The starting design is a 64-residue, three-helix minibinder sitting against the strands and adjoining loops of the PH domain of mouse Pleckstrin homology domain-containing family M member 1. Every structure and binding effect described here is computed, not measured.

Target: GLMKLGTVARRGAMGIWKEFFCELSPLEFRLYLSDEERTCVESCSLLRCEAVGPAHSDGRFELVFSGKKLALRASSQDEAEDWLDRVREALQ

Starting design: MIVFSPEQKEALAQRFFDIVDRNPTPRVIGMLRAFFDVGDRGASPEEENAFWNELLAFVEEEEQ

Here is the predicted structure of the unmutated complex.
Amino acid sequence: GLMKLGTVARRGAMGIWKEFFCELSPLEFRLYLSDEERTCVESCSLLRCEAVGPAHSDGRFELVFSGKKLALRASSQDEAEDWLDRVREALQ
Amino acid sequence: MIVFSPEQKEALAQRFFDIVDRNPTPRVIGMLRAFFDVGDRGASPEEENAFWNELLAFVEEEEQ
């Protein structure tokens, strides 16, 4: 079942951010281009999740998977913490 | 091969993101993944500059 859905920015080349519409389910974290355009750009298995970072005051947080780190930013620290809480719940 | 200022990189990235949002073909999505791969792996200055030149050529072609 769906655990959380919402817009999250991801950091790319030279620290330039792009927003994605992100979906968290018990087994996957997926990045879609937008809510309107559900083209999946990235799908990361939570079975390979090695660490979750803390939420920072500007909304930044990280998800670490085998061989990949997602540098992410939510709209606020509170929203970042909610994402992290849902991920920690899924990892249980 | 062009050397880009930070402002030129931001502008080019925005032009590219506009293409992604409007026309997300497999070729465009592949370039988007490369954009994040360059950021994730900490490419050398030379590799990064080559990426920005490749991106410019890609964007100019897609805008034609």

Helix 1 runs past the target's Met14, Ile16, Lys18 and Leu33. Helix 2 covers the stretch from Arg10 to Ala13 on the target, along with Phe20 and Val41, and binder Phe35 makes a backbone-to-backbone hydrogen bond with that alanine. Helix 3 comes in around target Met14. Each design below is a mutation of the best one so far, which I call the baseline.

W52M replaces a helix 3 tryptophan that rests against the target's Ala13, Met14 and Ile16. Predicted binding after the mutation is stronger, and it becomes the baseline. Met52 keeps only the contact with Met14, which binder Phe35 now also reaches. A slimmer, flexible side chain may let this part of the target settle more comfortably than a rigid indole does.

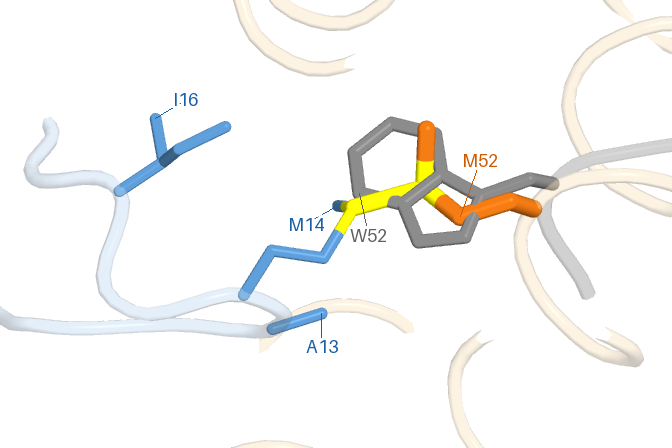
W52M beside target Ala13, Met14 and Ile16, with the old side chain gray, the new one orange and target residues blue. Throughout, dashed lines are the polar contacts of just the one model drawn; some don't hold up in repeat predictions, and the text doesn't count them.

E10L changes a helix 1 glutamate that just grazes target Ile16. The computed effect on binding, judged against the baseline, is neutral, so Glu10 stays. Leucine only grazes Ile16 too. Matching a hydrophobic neighbor probably offers little when the side chains are too far apart to bury much surface.

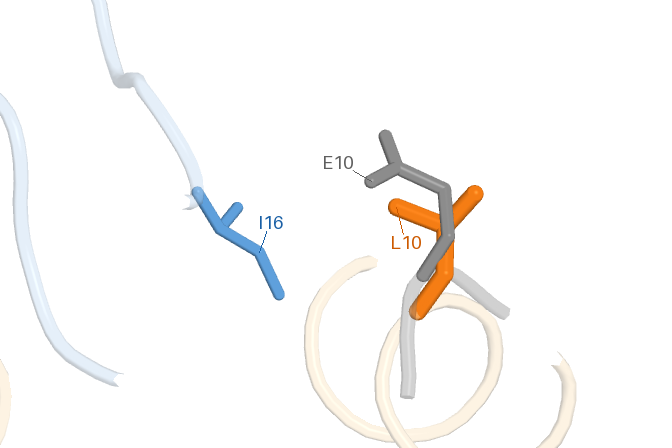
E10L shown with target Ile16.

K9R swaps the helix 1 lysine lying against target Met14 for arginine. According to the prediction, this makes the binder better at holding the target, and it is carried forward. Arg9 still lies against Met14, while binder Phe35 loses its contact there. The charge is unchanged, so a difference in local fit seems likely, though the contacts don't settle it.

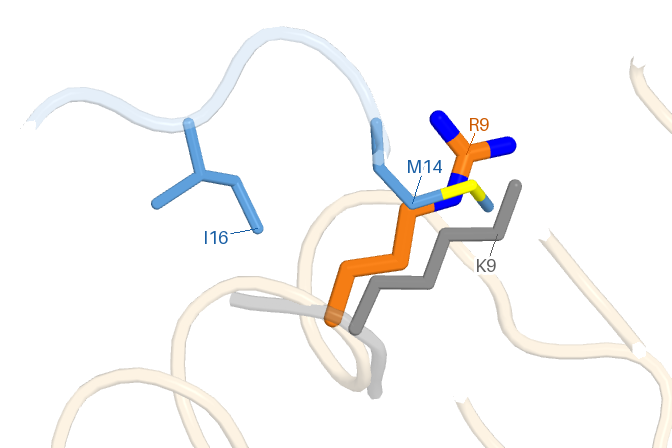
K9R with target Met14 and Ile16.

F36L alters a helix 2 phenylalanine whose ring covers the target's Arg10, Arg11, Gly12 and Phe20. Once it is introduced, the design becomes a tighter binder in the model, and Leu36 joins the baseline. Leucine keeps Arg10 and Phe20 but lets go of Arg11 and Gly12. The gain comes even though binder Asp40 ends up near the like-charged target Glu42. My reading is that the ring is bulkier than this spot prefers, and leucine supplies hydrophobic contact with less crowding.

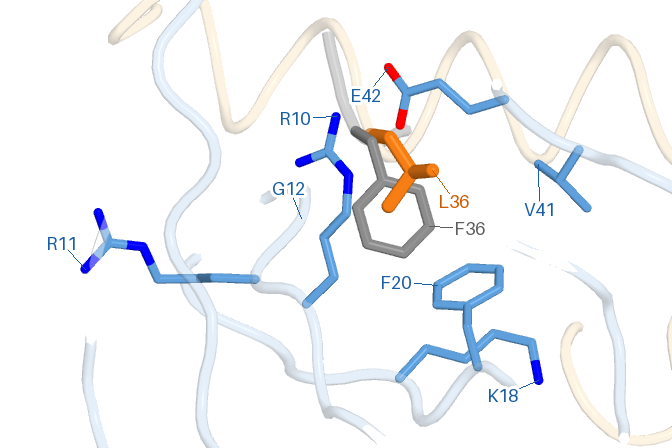
F36L among target residues including Arg10, Arg11, Gly12 and Phe20.

E10R reverses the charge of the binder glutamate at the fringe of target Ile16. Predicted binding remains comparable, and the baseline is unchanged. Arginine makes the same glancing contact. With acidic, hydrophobic and basic residues all performing alike, this side chain appears to contribute little.

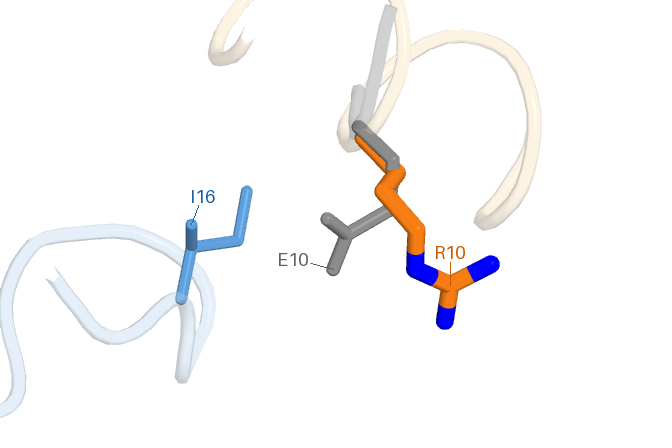
E10R alongside target Ile16.

D40Q neutralizes a helix 2 aspartate that forms a salt bridge with target Arg10 but also sits near target Glu42. Modelled binding afterward is about the same, so Asp40 is retained. Gln40 gives up both charge interactions and leans on target Lys68. Losing an attraction and a repulsion together could roughly cancel out.

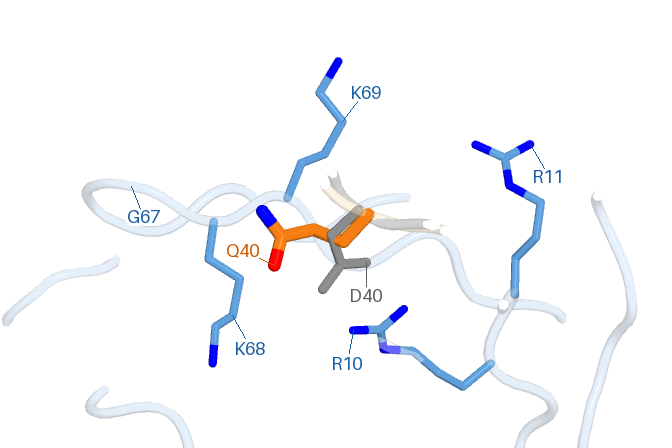
D40Q with target Arg10, Arg11, Gly67, Lys68 and Lys69.

L36W puts tryptophan in place of the binder leucine touching target Arg10 and Phe20. Against the baseline, the predicted effect is a reduction in binding, and Leu36 stays. Tryptophan keeps both partners and adds the target's Leu31, Val41 and Glu42, but contacts shift elsewhere. Binder Phe17 gains target Trp17 and binder Ile29 gains Val41, while binder Val20 and Ile29 come off target Leu33, and binder Leu32 comes off target Lys18. The large ring seems to win its own contacts by disturbing the surrounding fit.

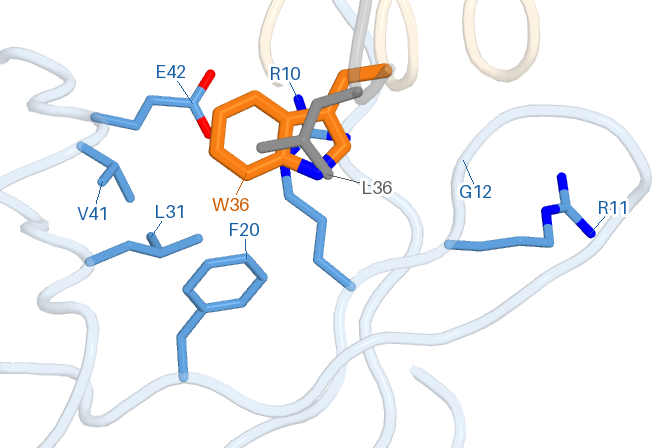
L36W amid target residues including Arg10, Phe20, Leu31, Val41 and Glu42.

L36E places an acid at the same binder position, where leucine meets target Arg10 and Phe20. The prediction has this design worse at holding the target, so it is dropped. Glutamate touches both residues and even forms a salt bridge with Arg10. Presumably that pairing doesn't repay the cost of stripping water from a carboxylate next to an aromatic ring.

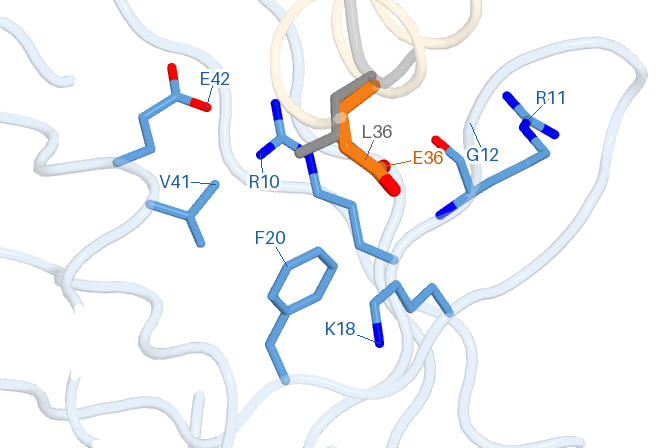
L36E with nearby target residues, including Arg10, Phe20 and Glu42.

E48N changes a helix 3 glutamate that, in the baseline, contacts target Met14 and hydrogen bonds to its backbone. With asparagine in place, the binder is expected to be neither tighter nor weaker, and Glu48 remains. Asn48 preserves both interactions, which suggests they don't depend on a negative charge.

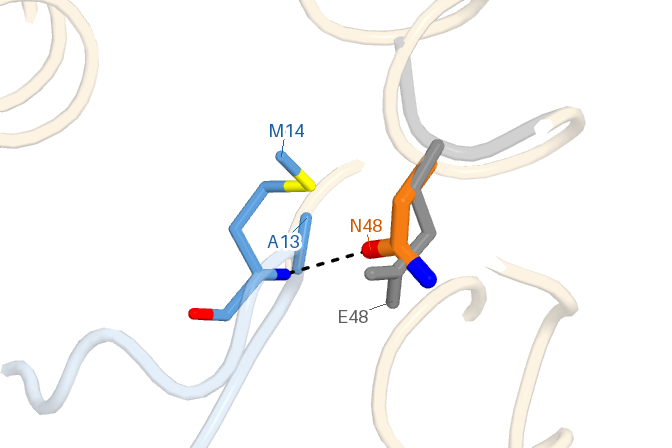
E48N next to target Ala13 and Met14.

E48D keeps the charge but shortens that same binder side chain at target Met14. Computed binding stays comparable, and the mutation is not adopted. Aspartate also maintains the contact and the backbone hydrogen bond, so the position seems to accept polar residues of different lengths.

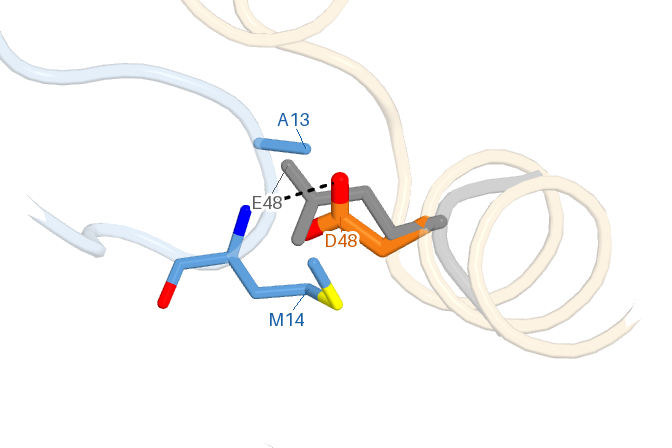
E48D shown with target Ala13 and Met14.

P24S replaces a proline, in the loop between the binder's first two helices, that rests on target Leu33. Binding after the swap is predicted to be about the same, leaving Pro24 in place. Serine loses Leu33 and hydrogen bonds to target Glu37 instead. This looks like an even trade of a small hydrophobic contact for a polar one.

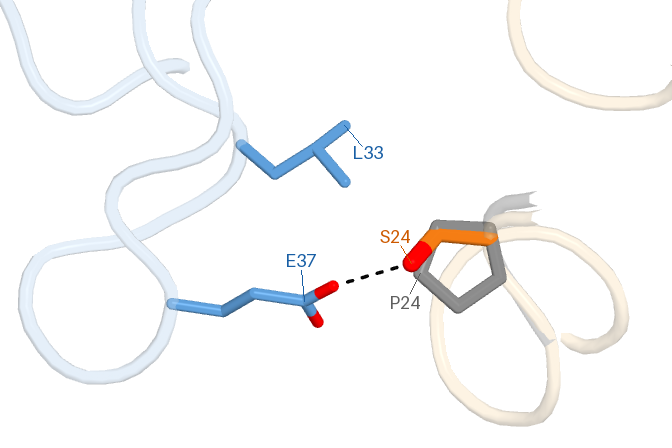
P24S with target Leu33 and Glu37.

R33Q changes a helix 2 arginine that lies against target Val41 and hydrogen bonds to its backbone. The modelled effect relative to the baseline is neutral, so Arg33 stays. Glutamine keeps the hydrogen bond without the packing, and the positive charge appears dispensable.

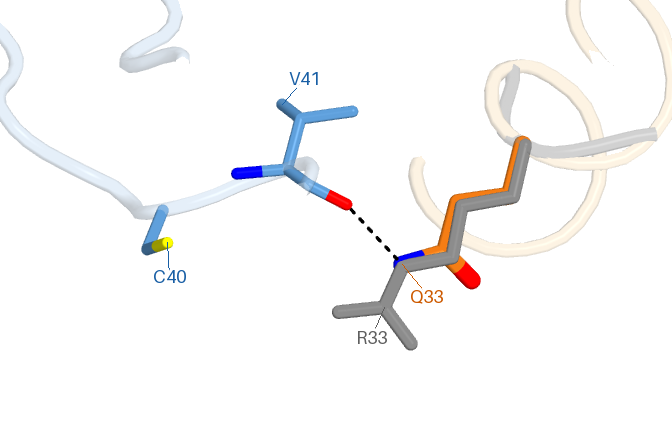
R33Q beside target Cys40 and Val41.

R33M exchanges that arginine, with its packing and hydrogen bond at target Val41, for a nonpolar side chain. By the prediction, the binder is no better or worse at holding the target, and the baseline stands. Methionine loses the hydrogen bond and only brushes Val41. Taken with the glutamine result, this suggests that neither interaction brings much net benefit.

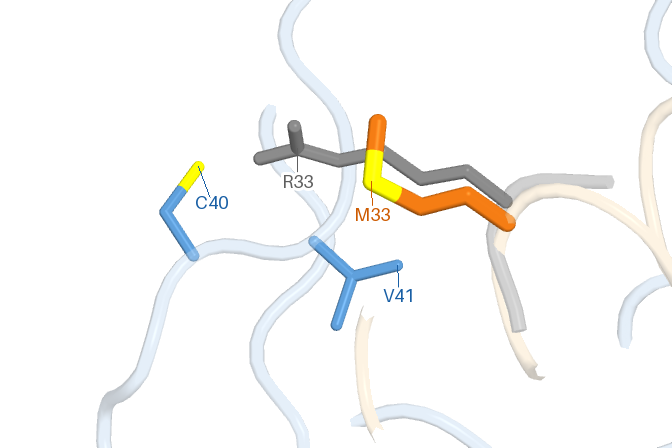
R33M alongside target Cys40 and Val41.

R9A trims the binder arginine lying against target Met14 down to a methyl group. With this mutation the design becomes a tighter binder in the prediction, and Ala9 enters the baseline. Alanine still reaches Met14, so a long side chain isn't needed for that contact. It also favors helix formation and has no flexible chain to immobilize on binding. Either could help, although the contacts alone don't explain the gain.

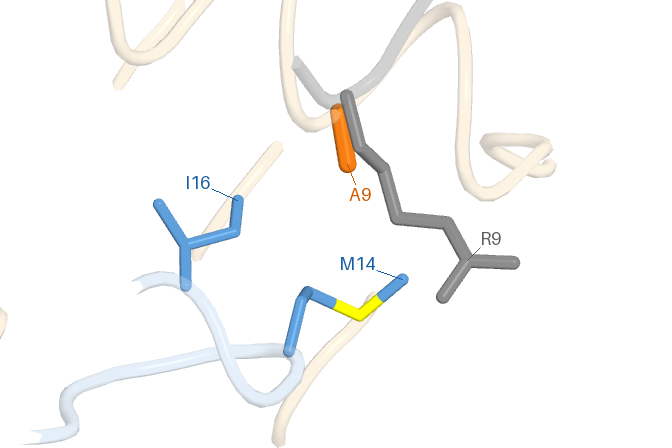
R9A with target Met14 and Ile16.

G39W adds a large ring at a helix 2 glycine that only skims the target's Arg11, Gly12 and Ala13. Expected binding remains comparable, so Gly39 is kept. Trp39 settles against the target's Arg11, Gly12 and Gly15. There is evidently room, but a glycine-rich surface may offer too little of a hydrophobic pocket to reward the ring.

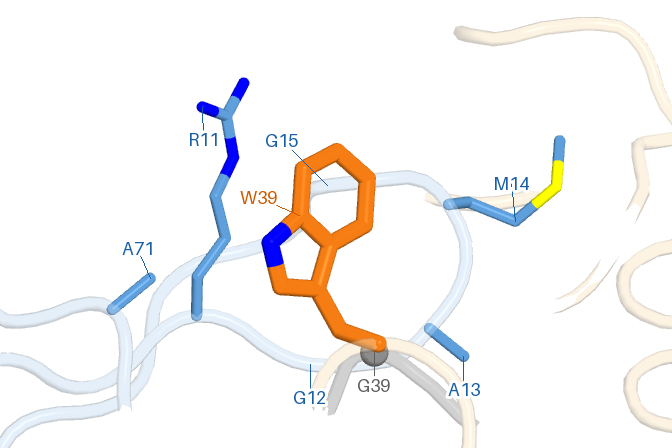
G39W among target residues including Arg11, Gly12, Ala13 and Gly15.

F35L replaces the helix 2 phenylalanine that contacts the target's Gly12, Ala13 and Ile16 and shares a backbone hydrogen bond with that alanine. Predicted binding afterward is about the same, and Phe35 stays. Leucine retains Gly12 and the hydrogen bond but gives up the other packing. Meanwhile binder Met52 picks up Ile16, and binder Ile29 loses target Thr39. The backbone bond needs no ring, and Met52 may compensate for some of the lost coverage.

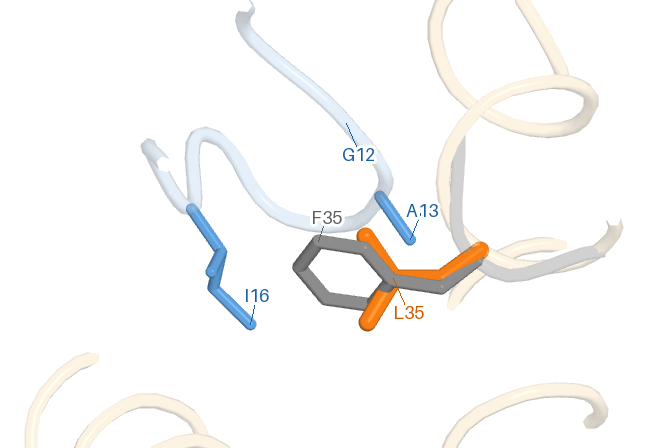
F35L with target Gly12, Ala13 and Ile16.

A9K restores the starting lysine where the binder's alanine touches target Met14. Judged against the baseline, the computed effect is reduced binding, so Ala9 is retained. Lysine still contacts Met14, but binder Phe35 regains its contact with that methionine and binder Glu48 loses its packing there. Lysine has now fared worse than both arginine and alanine, perhaps because it encourages a less favorable arrangement around Met14. Size alone can't account for that order.

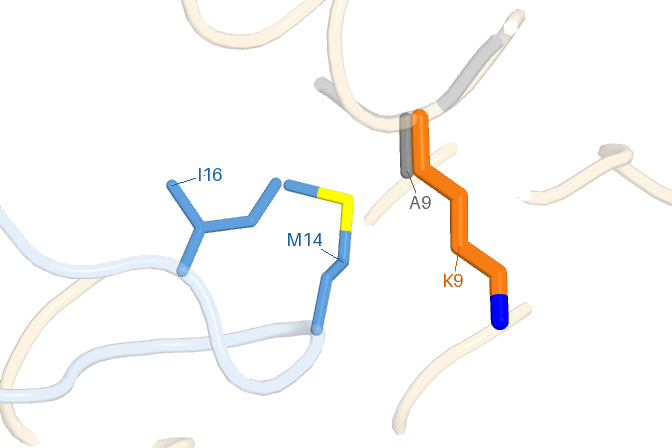
A9K beside target Met14 and Ile16.

L36I swaps the binder leucine against target Arg10 and Phe20 for its isomer. The modelled design is neither a tighter nor a weaker binder, and Leu36 remains. Isoleucine holds the same partners, and binder Arg33 gains a hydrogen bond to the backbone of target Cys40. Moderate size and hydrophobicity seem to matter more here than where the side chain branches.

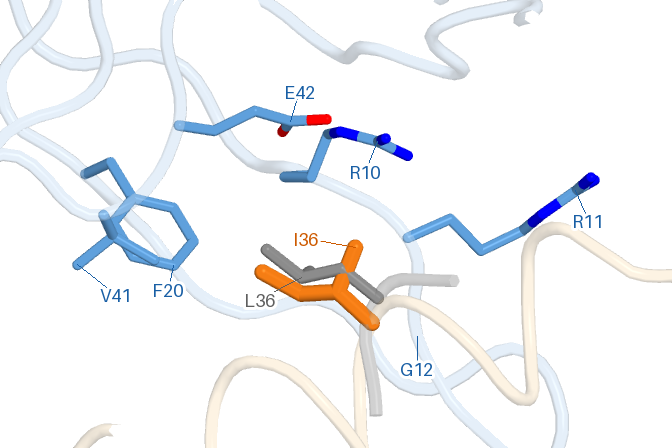
L36I with target residues including Arg10, Phe20 and Val41.

The best design overall is K9A+F36L+W52M. It is predicted to bind far better than the start, and its interface is modelled with confidence.

Final design: MIVFSPEQAEALAQRFFDIVDRNPTPRVIGMLRAFLDVGDRGASPEEENAFMNELLAFVEEEEQ

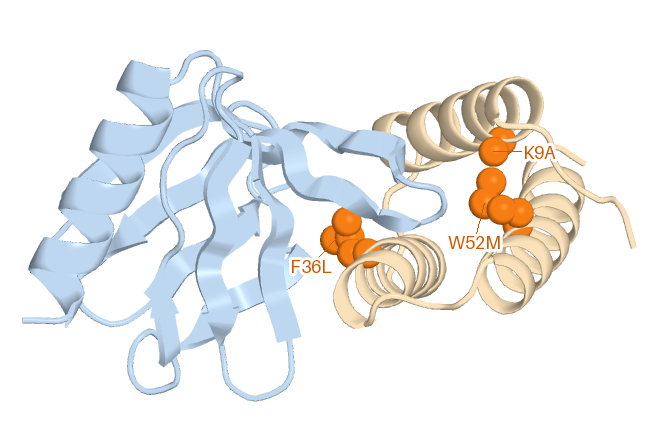
The whole final complex, with the target pale blue, the binder pale orange and the side chains of K9A+F36L+W52M as orange spheres.

For this target, the predictions favor a largely hydrophobic binding face without excess bulk. Helix 2 carries much of it: Ile29 meets target Leu33 and Thr39, Leu32 meets target Lys18, Phe20 and Val41, Leu36 meets target Arg10 and Phe20, and the backbone of Phe35 bonds to target Ala13. On helix 1, Ala13 and Phe17 cover target Ile16, and Val20 touches target Leu33. Of these binder positions only 35 and 36 are varied, so the case for the rest comes from the modelled structure alone.

The clearest predicted preferences on the binder are leucine or isoleucine at 36 and, around target Met14, alanine at 9 and methionine over tryptophan at 52. Position 35 takes phenylalanine or leucine, position 48 takes glutamate, aspartate or asparagine, and positions 10, 24, 33, 39 and 40 tolerate the substitutions tried without benefiting. The predictions argue against lysine at 9 and against an aromatic ring or glutamate at 36, even when those choices at 36 bring extra contacts or a salt bridge.